Designing a nanobody against CowN

The starting design is a nanobody modelled against a largely helical face of CowN, the N(2)-fixation sustaining protein of Denitrovibrio acetiphilus, with all three of its binding loops (CDRs) touching the target. All structures and binding outcomes here come from computation, not measurement.

Target sequence: MCNCKKNIKVDESYVSFKDIDCFENACLVIDNLLRILKEPKNTNAYWEKFIEKIPEAYYTRDSKKDPSEALLYLVCSCTSNIMELFEEIDDEEAIDAMSKCEQECC

Starting nanobody: EVQLVESGGGVVQPGGSLRLSCAASGFPIRRHVMYWYRQAAGIERELIATIIVGDLTDYVDSVKGRFTISRDNSENTMYLQMNSLRAEDTGLYYCARRNLDIDEIFYWGQGTLVTVSS

Backbone model:
Amino acid sequence: MCNCKKNIKVDESYVSFKDIDCFENACLVIDNLLRILKEPKNTNAYWEKFIEKIPEAYYTRDSKKDPSEALLYLVCSCTSNIMELFEEIDDEEAIDAMSKCEQECC
Amino acid sequence: EVQLVESGGGVVQPGGSLRLSCAASGFPIRRHVMYWYRQAAGIERELIATIIVGDLTDYVDSVKGRFTISRDNSENTMYLQMNSLRAEDTGLYYCARRNLDIDEIFYWGQGTLVTVSS
């Protein structure tokens, strides 16, 4: 028999992290990347080619326009290069954004 | 073929304003980092402004607060609004885009001359 559908009290310590938004996590990585790359000393042909590939959904901030998750795929496939850049310039906000995206979504 | 054509240069008095245009063809400017450079007589071209996707911008200190880079993606055209012009702003103004296959190589326009004189 059943069960069960009552109000379930969350025990004092069990606040789970349920609402991971991987589109937003990827957008925050790109936000930081572009902020860094606007300074000419930080960019090169590799990064400007990366910029050319950024999906339209980033610019509209609408995850429904990225059903194939192309933005997240782009970020996750370049994790090492992105983190290397962020660490080279020692930008804590950028490093945190890439780390969070990598841990939660890649 | 990538082509860049500057226009809008001219003669203006100190304190005046000019708006330069850079008409791009062969690529969509909204996807690229774009640059403005200038060259005064007897010196190397200097970078003065950068615009990147998402309309993020960067400026050298000598033009901050006086110059504004912008673009209209539907016209595939970049702009440089120059206010509070000074004699030292006189020079040939170029727009540029990096060659994505060969680092340190740029596509340049022909330049447009800005003369600030009394």

Numbering runs sequentially along each chain, not by an antibody scheme, and residues belong to the nanobody unless assigned to the target. In CDR1, Arg30 and Arg31 form salt bridges with target Glu56, while Tyr35 hydrogen-bonds to target Glu48. CDR2 sets Ile52, Val53 and Leu56 around target Leu34, and pairs Asp58 with target Lys38. In CDR3, Arg98 pairs with target Glu48, and Asp101 with target Lys49. This design is the first running best.

1. What does Val53Ile + Leu56Met do in CDR2? The mutant is predicted to bind more weakly. Ile53 keeps valine's contacts with target Ile51 and Tyr59 but loses target Leu34, while Met56 extends to target Arg35. Larger side chains may fit this patch less well, though neither mutation is tested alone.

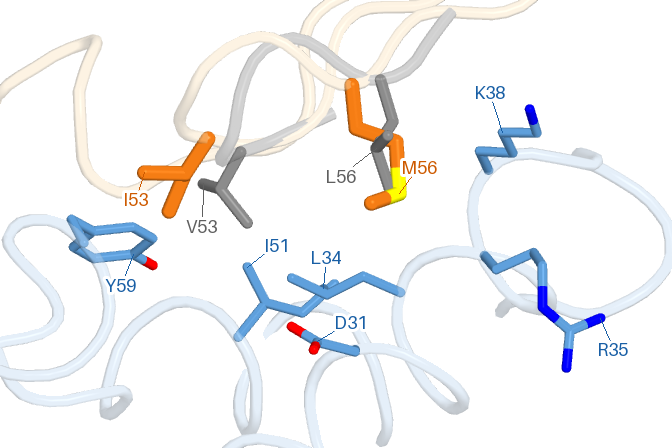
Val53Ile + Leu56Met near target Leu34, Lys38, Ile51 and Tyr59, with old side chains gray, new ones orange and target residues blue. Here and below, any dashes link polar atoms that lie close in one sampled model; the text goes by what most predictions agree on, which may be fewer bonds.

2. How does Arg30His + Arg98Asp fare? Predicted binding is much weaker. The arginines paired with target Glu56 and Glu48, and the mutant has no reliable placement. Asp98 would put one negative charge beside another, a plausible cause.

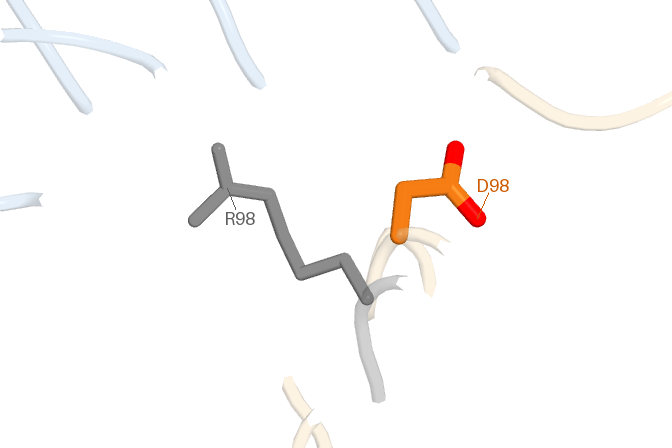
Arg98Asp, with the old binder laid onto the new pose and no target residues drawn.

3. What follows from Asp58Gln + Leu100Asp? This pair is predicted to bind far more weakly. Asp58 paired with target Lys38, and Leu100 lay against target Glu48 and Lys49. The new pose is too uncertain to read, but an acid so near that glutamate may be repelled.

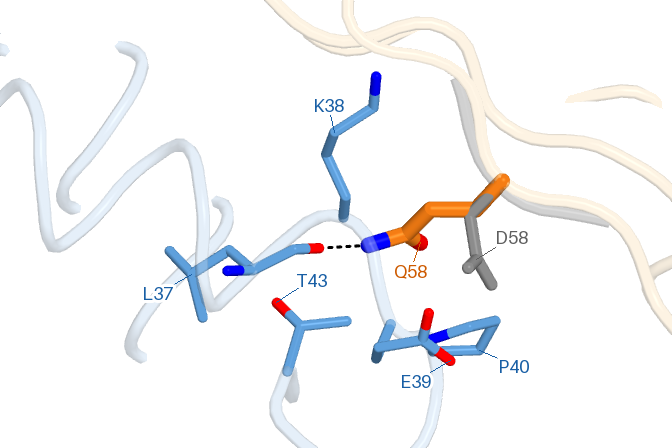
Asp58Gln near target Lys38, Glu39 and Pro40, with the old binder laid onto the new pose.

4. And Arg31Lys + Tyr35Arg in CDR1? Much weaker binding is predicted, with no dependable pose. Arg31 engaged the target's backbone and its Glu56, while Tyr35 rested on target Pro40 and bonded to target Glu48. Lysine lacks arginine's branched hydrogen-bonding tip and arginine lacks tyrosine's ring, so either loss could matter.

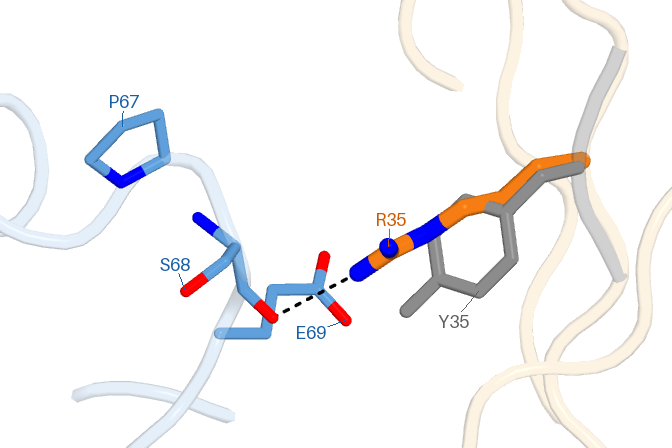
Tyr35Arg with target Pro67, Ser68 and Glu69, the old binder laid onto the new pose.

5. What happens with Val33Asn + Arg98Tyr? The mutant is expected to bind far more weakly. Both original residues touched target Glu48, and their replacements cannot be placed with confidence. Tyrosine cannot supply arginine's charge, which may explain part of the drop.

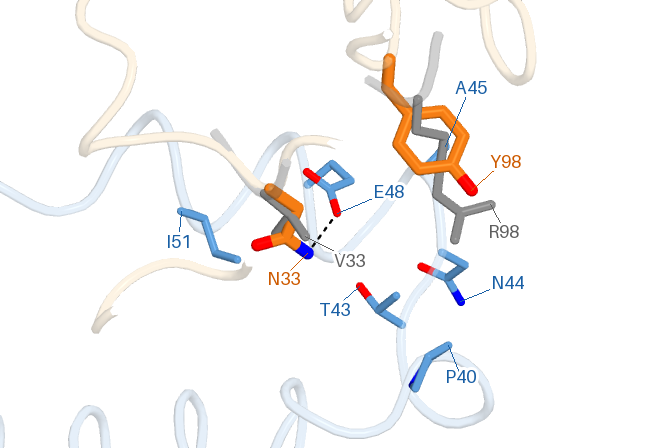
Val33Asn + Arg98Tyr near target Asn44, Ala45 and Glu48.

6. How does Leu56Met + Thr57Val compare? Predicted binding is about the same, so the starting design stays. Met56 keeps leucine's contact with target Leu34 but not with target Lys38, which position 57 only grazes as either residue. Methionine seems tolerated here, casting suspicion on Ile53 in the first mutant.

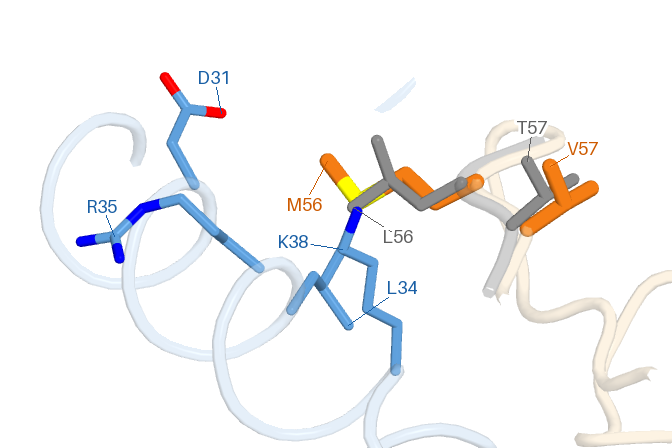
Leu56Met + Thr57Val near target Leu34, Arg35 and Lys38.

7. What is the effect of Arg30Ser + Ile102Thr? The nanobody is predicted to bind more weakly. Ser30 gives up the salt bridge to target Glu56, and position 102, previously free, merely brushes target Ala45. Asp101 also loses its pairing with target Lys49, so the cost may arise in either loop.

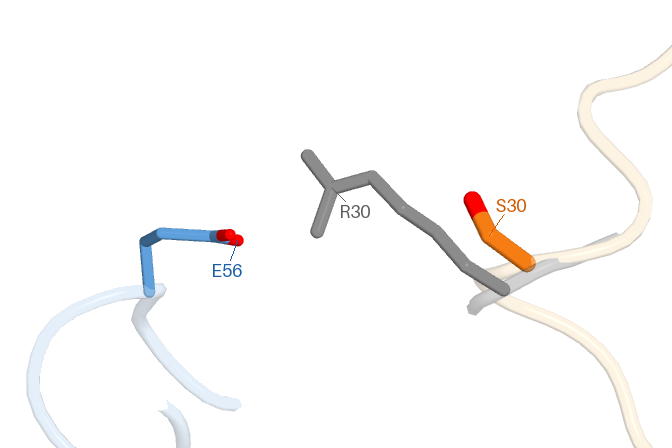
Arg30Ser beside target Glu56.

8. What about Ile52Val + Leu56Asp? Binding is predicted to be much weaker, and no trustworthy pose emerges. Both original side chains covered target Leu34 and Lys38. Shortening one and charging the other probably spoils that nonpolar packing.

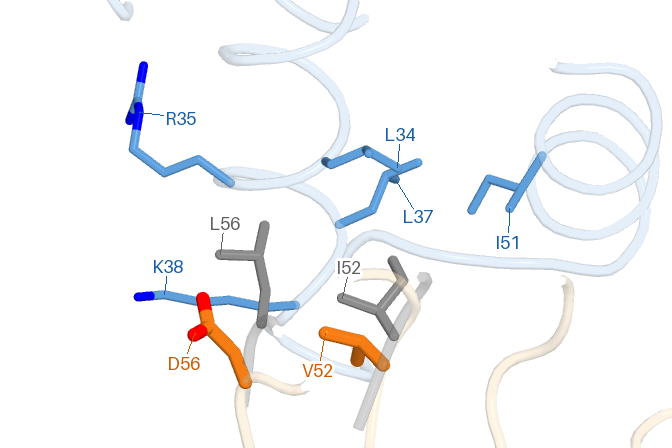
Ile52Val + Leu56Asp near target Leu34, Leu37, Lys38 and Ile51.

9. Where does Arg98His + Asp101Trp lead? This mutant is predicted to bind far more weakly. Its placement is uncertain, but mostly neutral histidine and bulky tryptophan are unlikely to replace the salt bridges to target Glu48 and Lys49.

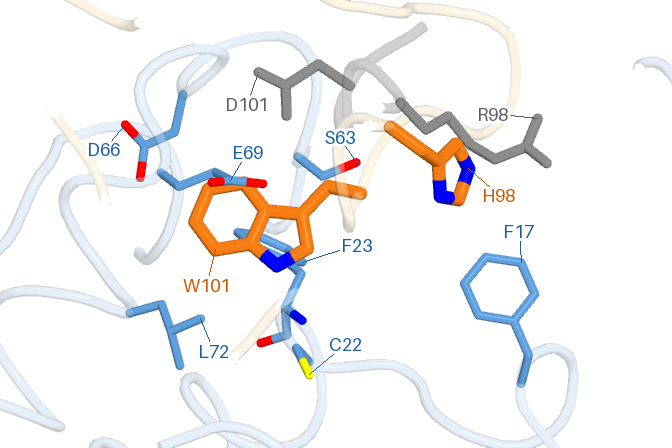
Arg98His + Asp101Trp with target Phe17, Phe23, Asp66 and Glu69, the old binder laid onto the new pose.

10. What does His32Lys + Val53Pro do? The mutant is predicted to bind more tightly and becomes the running best. Lys32 lies against target Glu52, which histidine only skimmed. Pro53 keeps target Ile51 and Tyr59 while releasing target Leu34. Proline's compact, rigid ring may favor a useful loop shape, though this pair cannot separate the two effects.

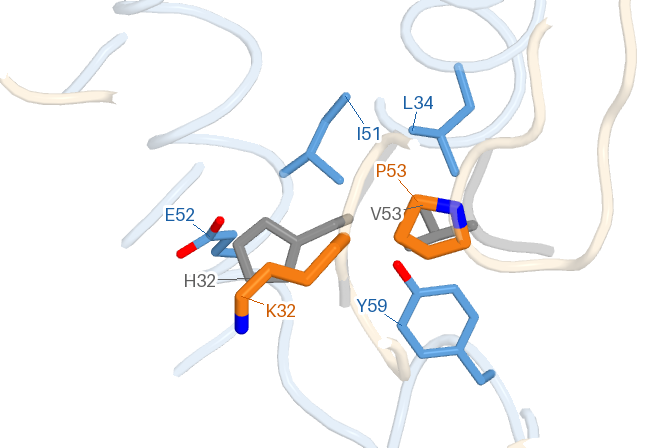
His32Lys + Val53Pro near target Leu34, Ile51, Glu52 and Tyr59.

11. How does Arg30Met + Lys32His fare on that background? Tighter binding is predicted, making this the running best, with Met30 and Pro53 as its differences from the start. Met30 drops the salt bridge to target Glu56, while His32 stays against target Glu52. Arg31 regains a hydrogen bond to the backbone of target Glu52, and Asp101 pairs with target Lys49. These indirect gains may contribute, since the mutated residues' own contacts do not explain the result.

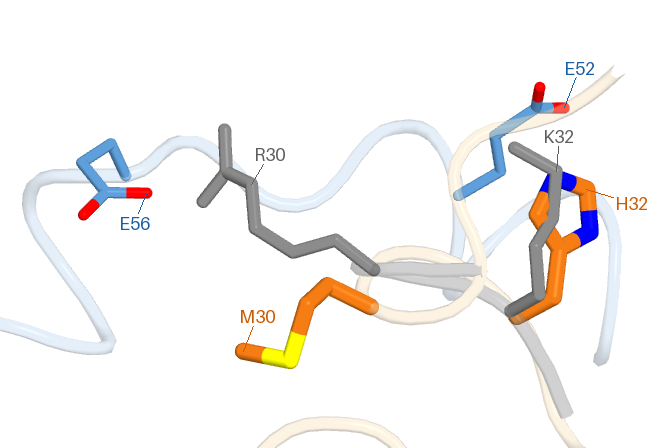
Arg30Met + Lys32His near target Glu52 and Glu56.

12. What comes of Gly54Leu + Phe106Gly? Predicted binding hardly changes, and neither mutation is kept. Glycine only grazed target Tyr59, whereas Leu54 nestles against target Leu34, Tyr58 and Tyr59. Position 106 makes no lasting target contact in either form. Meanwhile Arg31 loses its backbone hydrogen bonds and its salt bridge, which may cancel the new packing.

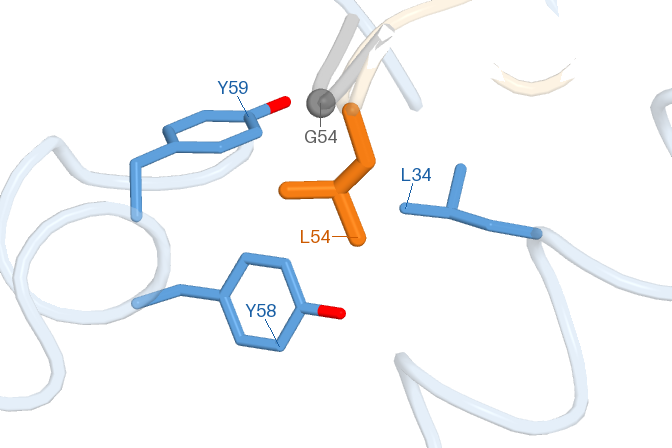
Gly54Leu near target Leu34, Tyr58 and Tyr59.

13. And Pro28Thr + His32Lys? This mutant is predicted to bind about as tightly as the running best, which stays. Position 28 remains off the interface, and either residue at 32 rests on target Glu52. Arg97 gains a salt bridge to that glutamate while Arg31 loses its bonds to the target backbone, possibly an even trade.

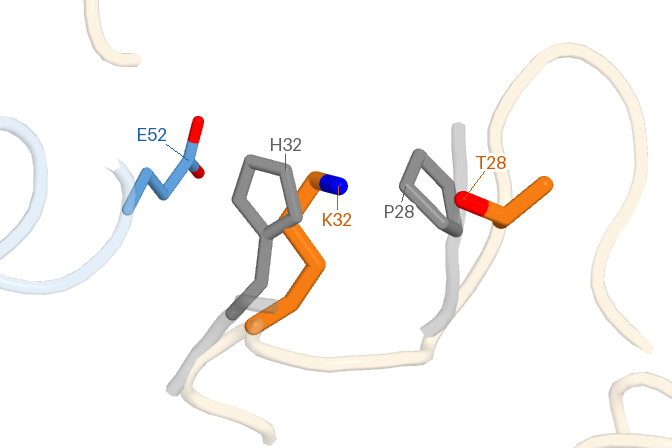
Pro28Thr + His32Lys, with target Glu52.

14. What happens with Pro53Leu + Asp58Gln? Weaker binding is predicted. Leu53 adds contacts with target Leu34, Ile54 and Tyr58, but Gln58 cannot keep the salt bridge to target Lys38, and Arg31 loses its own to target Glu56. The larger residue at 53 may shift how the nanobody sits, so wider contact need not mean a better fit.

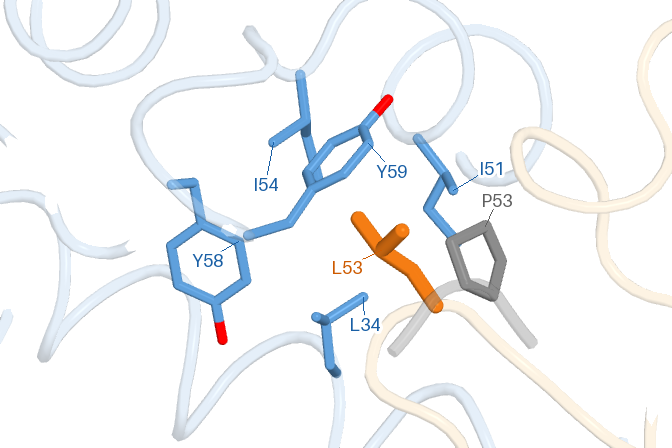
Pro53Leu near target Leu34, Ile51, Ile54, Tyr58 and Tyr59.

15. How does Val33His + Asp58Gln compare? Predicted binding is essentially unchanged, and the running best stands. His33 keeps valine's contact with target Glu48, reaches target Thr43 and hydrogen-bonds to the backbone of target Leu37. These gains may offset the salt bridges lost at positions 58 and 31. Since Gln58 is tolerated here, its partners in mutants 3 and 14 look the likelier culprits.

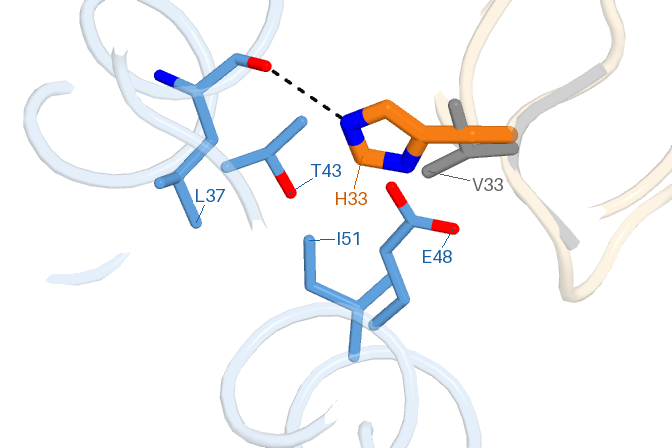
Val33His near target Leu37, Thr43, Glu48 and Ile51.

16. What does Arg98Leu + Asp103Ser do in CDR3? The mutant is predicted to bind much more weakly. Leu98 touches the same target residues as arginine, Asn44, Ala45 and Glu48, but makes no salt bridge. Ser103 loses aspartate's hydrogen bond to the backbone of target Ala45. Together with the other replacements at 98, this suggests that packing cannot substitute for the charge.

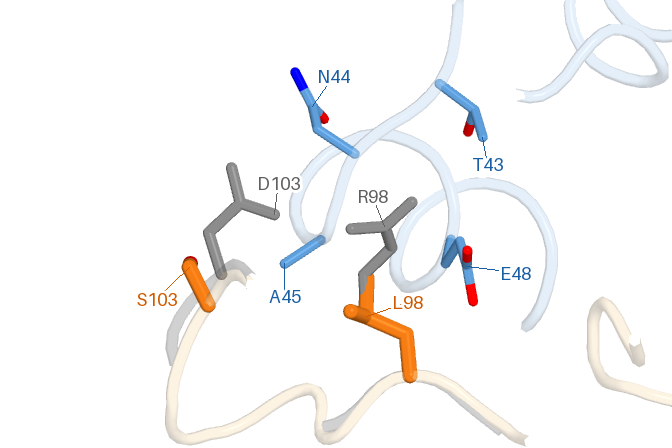
Arg98Leu + Asp103Ser near target Asn44, Ala45 and Glu48.

17. What follows from Arg31Lys + His32Arg? Binding is expected to weaken. Arg32 adds a salt bridge to target Glu52, but Lys31 loses arginine's bonds to the target backbone and to target Glu56, and Asp101 parts from target Lys49. Positive charge alone appears insufficient at 31.

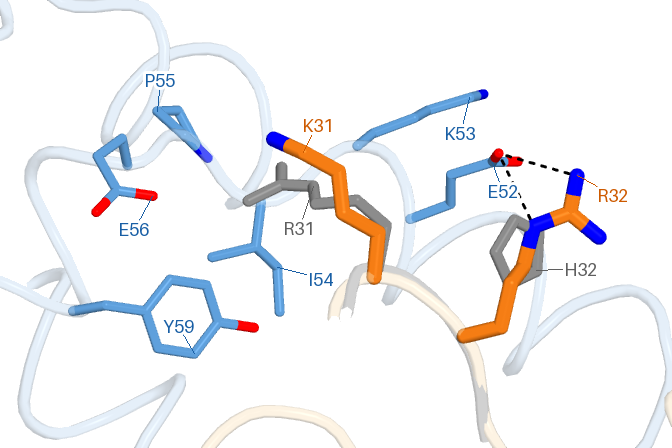
Arg31Lys + His32Arg near target Glu52, Ile54 and Glu56.

18. What about Met30Arg + Gly54Leu? This mutant is predicted to bind more tightly and becomes the running best. Arg30 restores the salt bridge to target Glu56, and Leu54 fills space against target Leu34, Tyr58 and Tyr59, although Asp58 loses its pairing with target Lys38. Unlike in mutant 12, Arg31 keeps its salt bridge, which may let the added packing pay off.

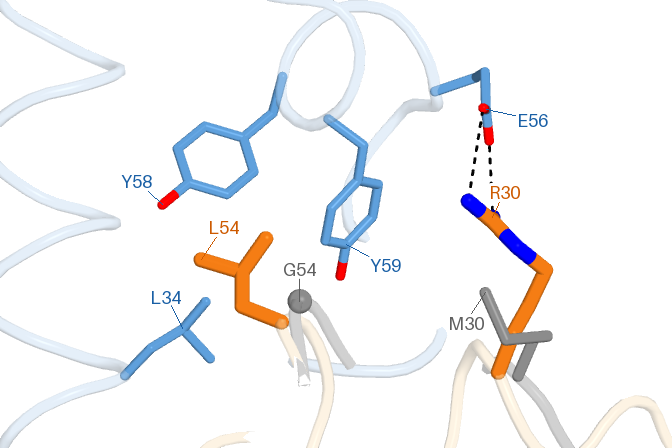
Met30Arg + Gly54Leu near target Leu34, Glu56, Tyr58 and Tyr59.

Mutant 18 is the best overall and is predicted to bind far more tightly than the start. Positions 30 and 32 have returned to their original residues, so the net change is Val53Pro + Gly54Leu.

Final nanobody: EVQLVESGGGVVQPGGSLRLSCAASGFPIRRHVMYWYRQAAGIERELIATIIPLDLTDYVDSVKGRFTISRDNSENTMYLQMNSLRAEDTGLYYCARRNLDIDEIFYWGQGTLVTVSS

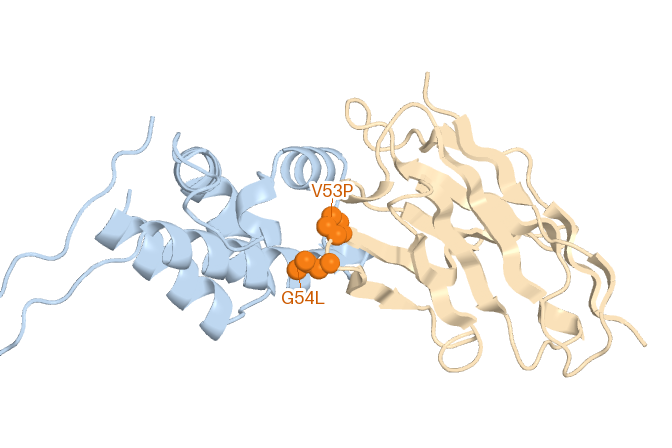
The final complex, with the target pale blue, the binder pale orange and the side chains that differ from the start as orange spheres.

Against CowN, the predictions favor a nonpolar CDR2 over the patch formed by target Leu34, Ile51, Tyr58 and Tyr59: compact proline at 53 together with leucine at 54, flanked by Ile52 and Leu56. They also favor matching the nearby charges, above all with Arg98 at target Glu48 and Arg31 at target Glu56 and the adjacent backbone. Tyr35, Leu100, Asp101 and Asp103 support this arrangement, while positions 30, 32 and 58 appear more flexible.

The predictions disfavor replacing Arg98, lysine at 31, acids at 56 or 100, and isoleucine or leucine at 53, though each of these lessons is inferred from paired mutations. New contacts seem most useful when they leave the salt bridges of Arg31 and Arg98 in place.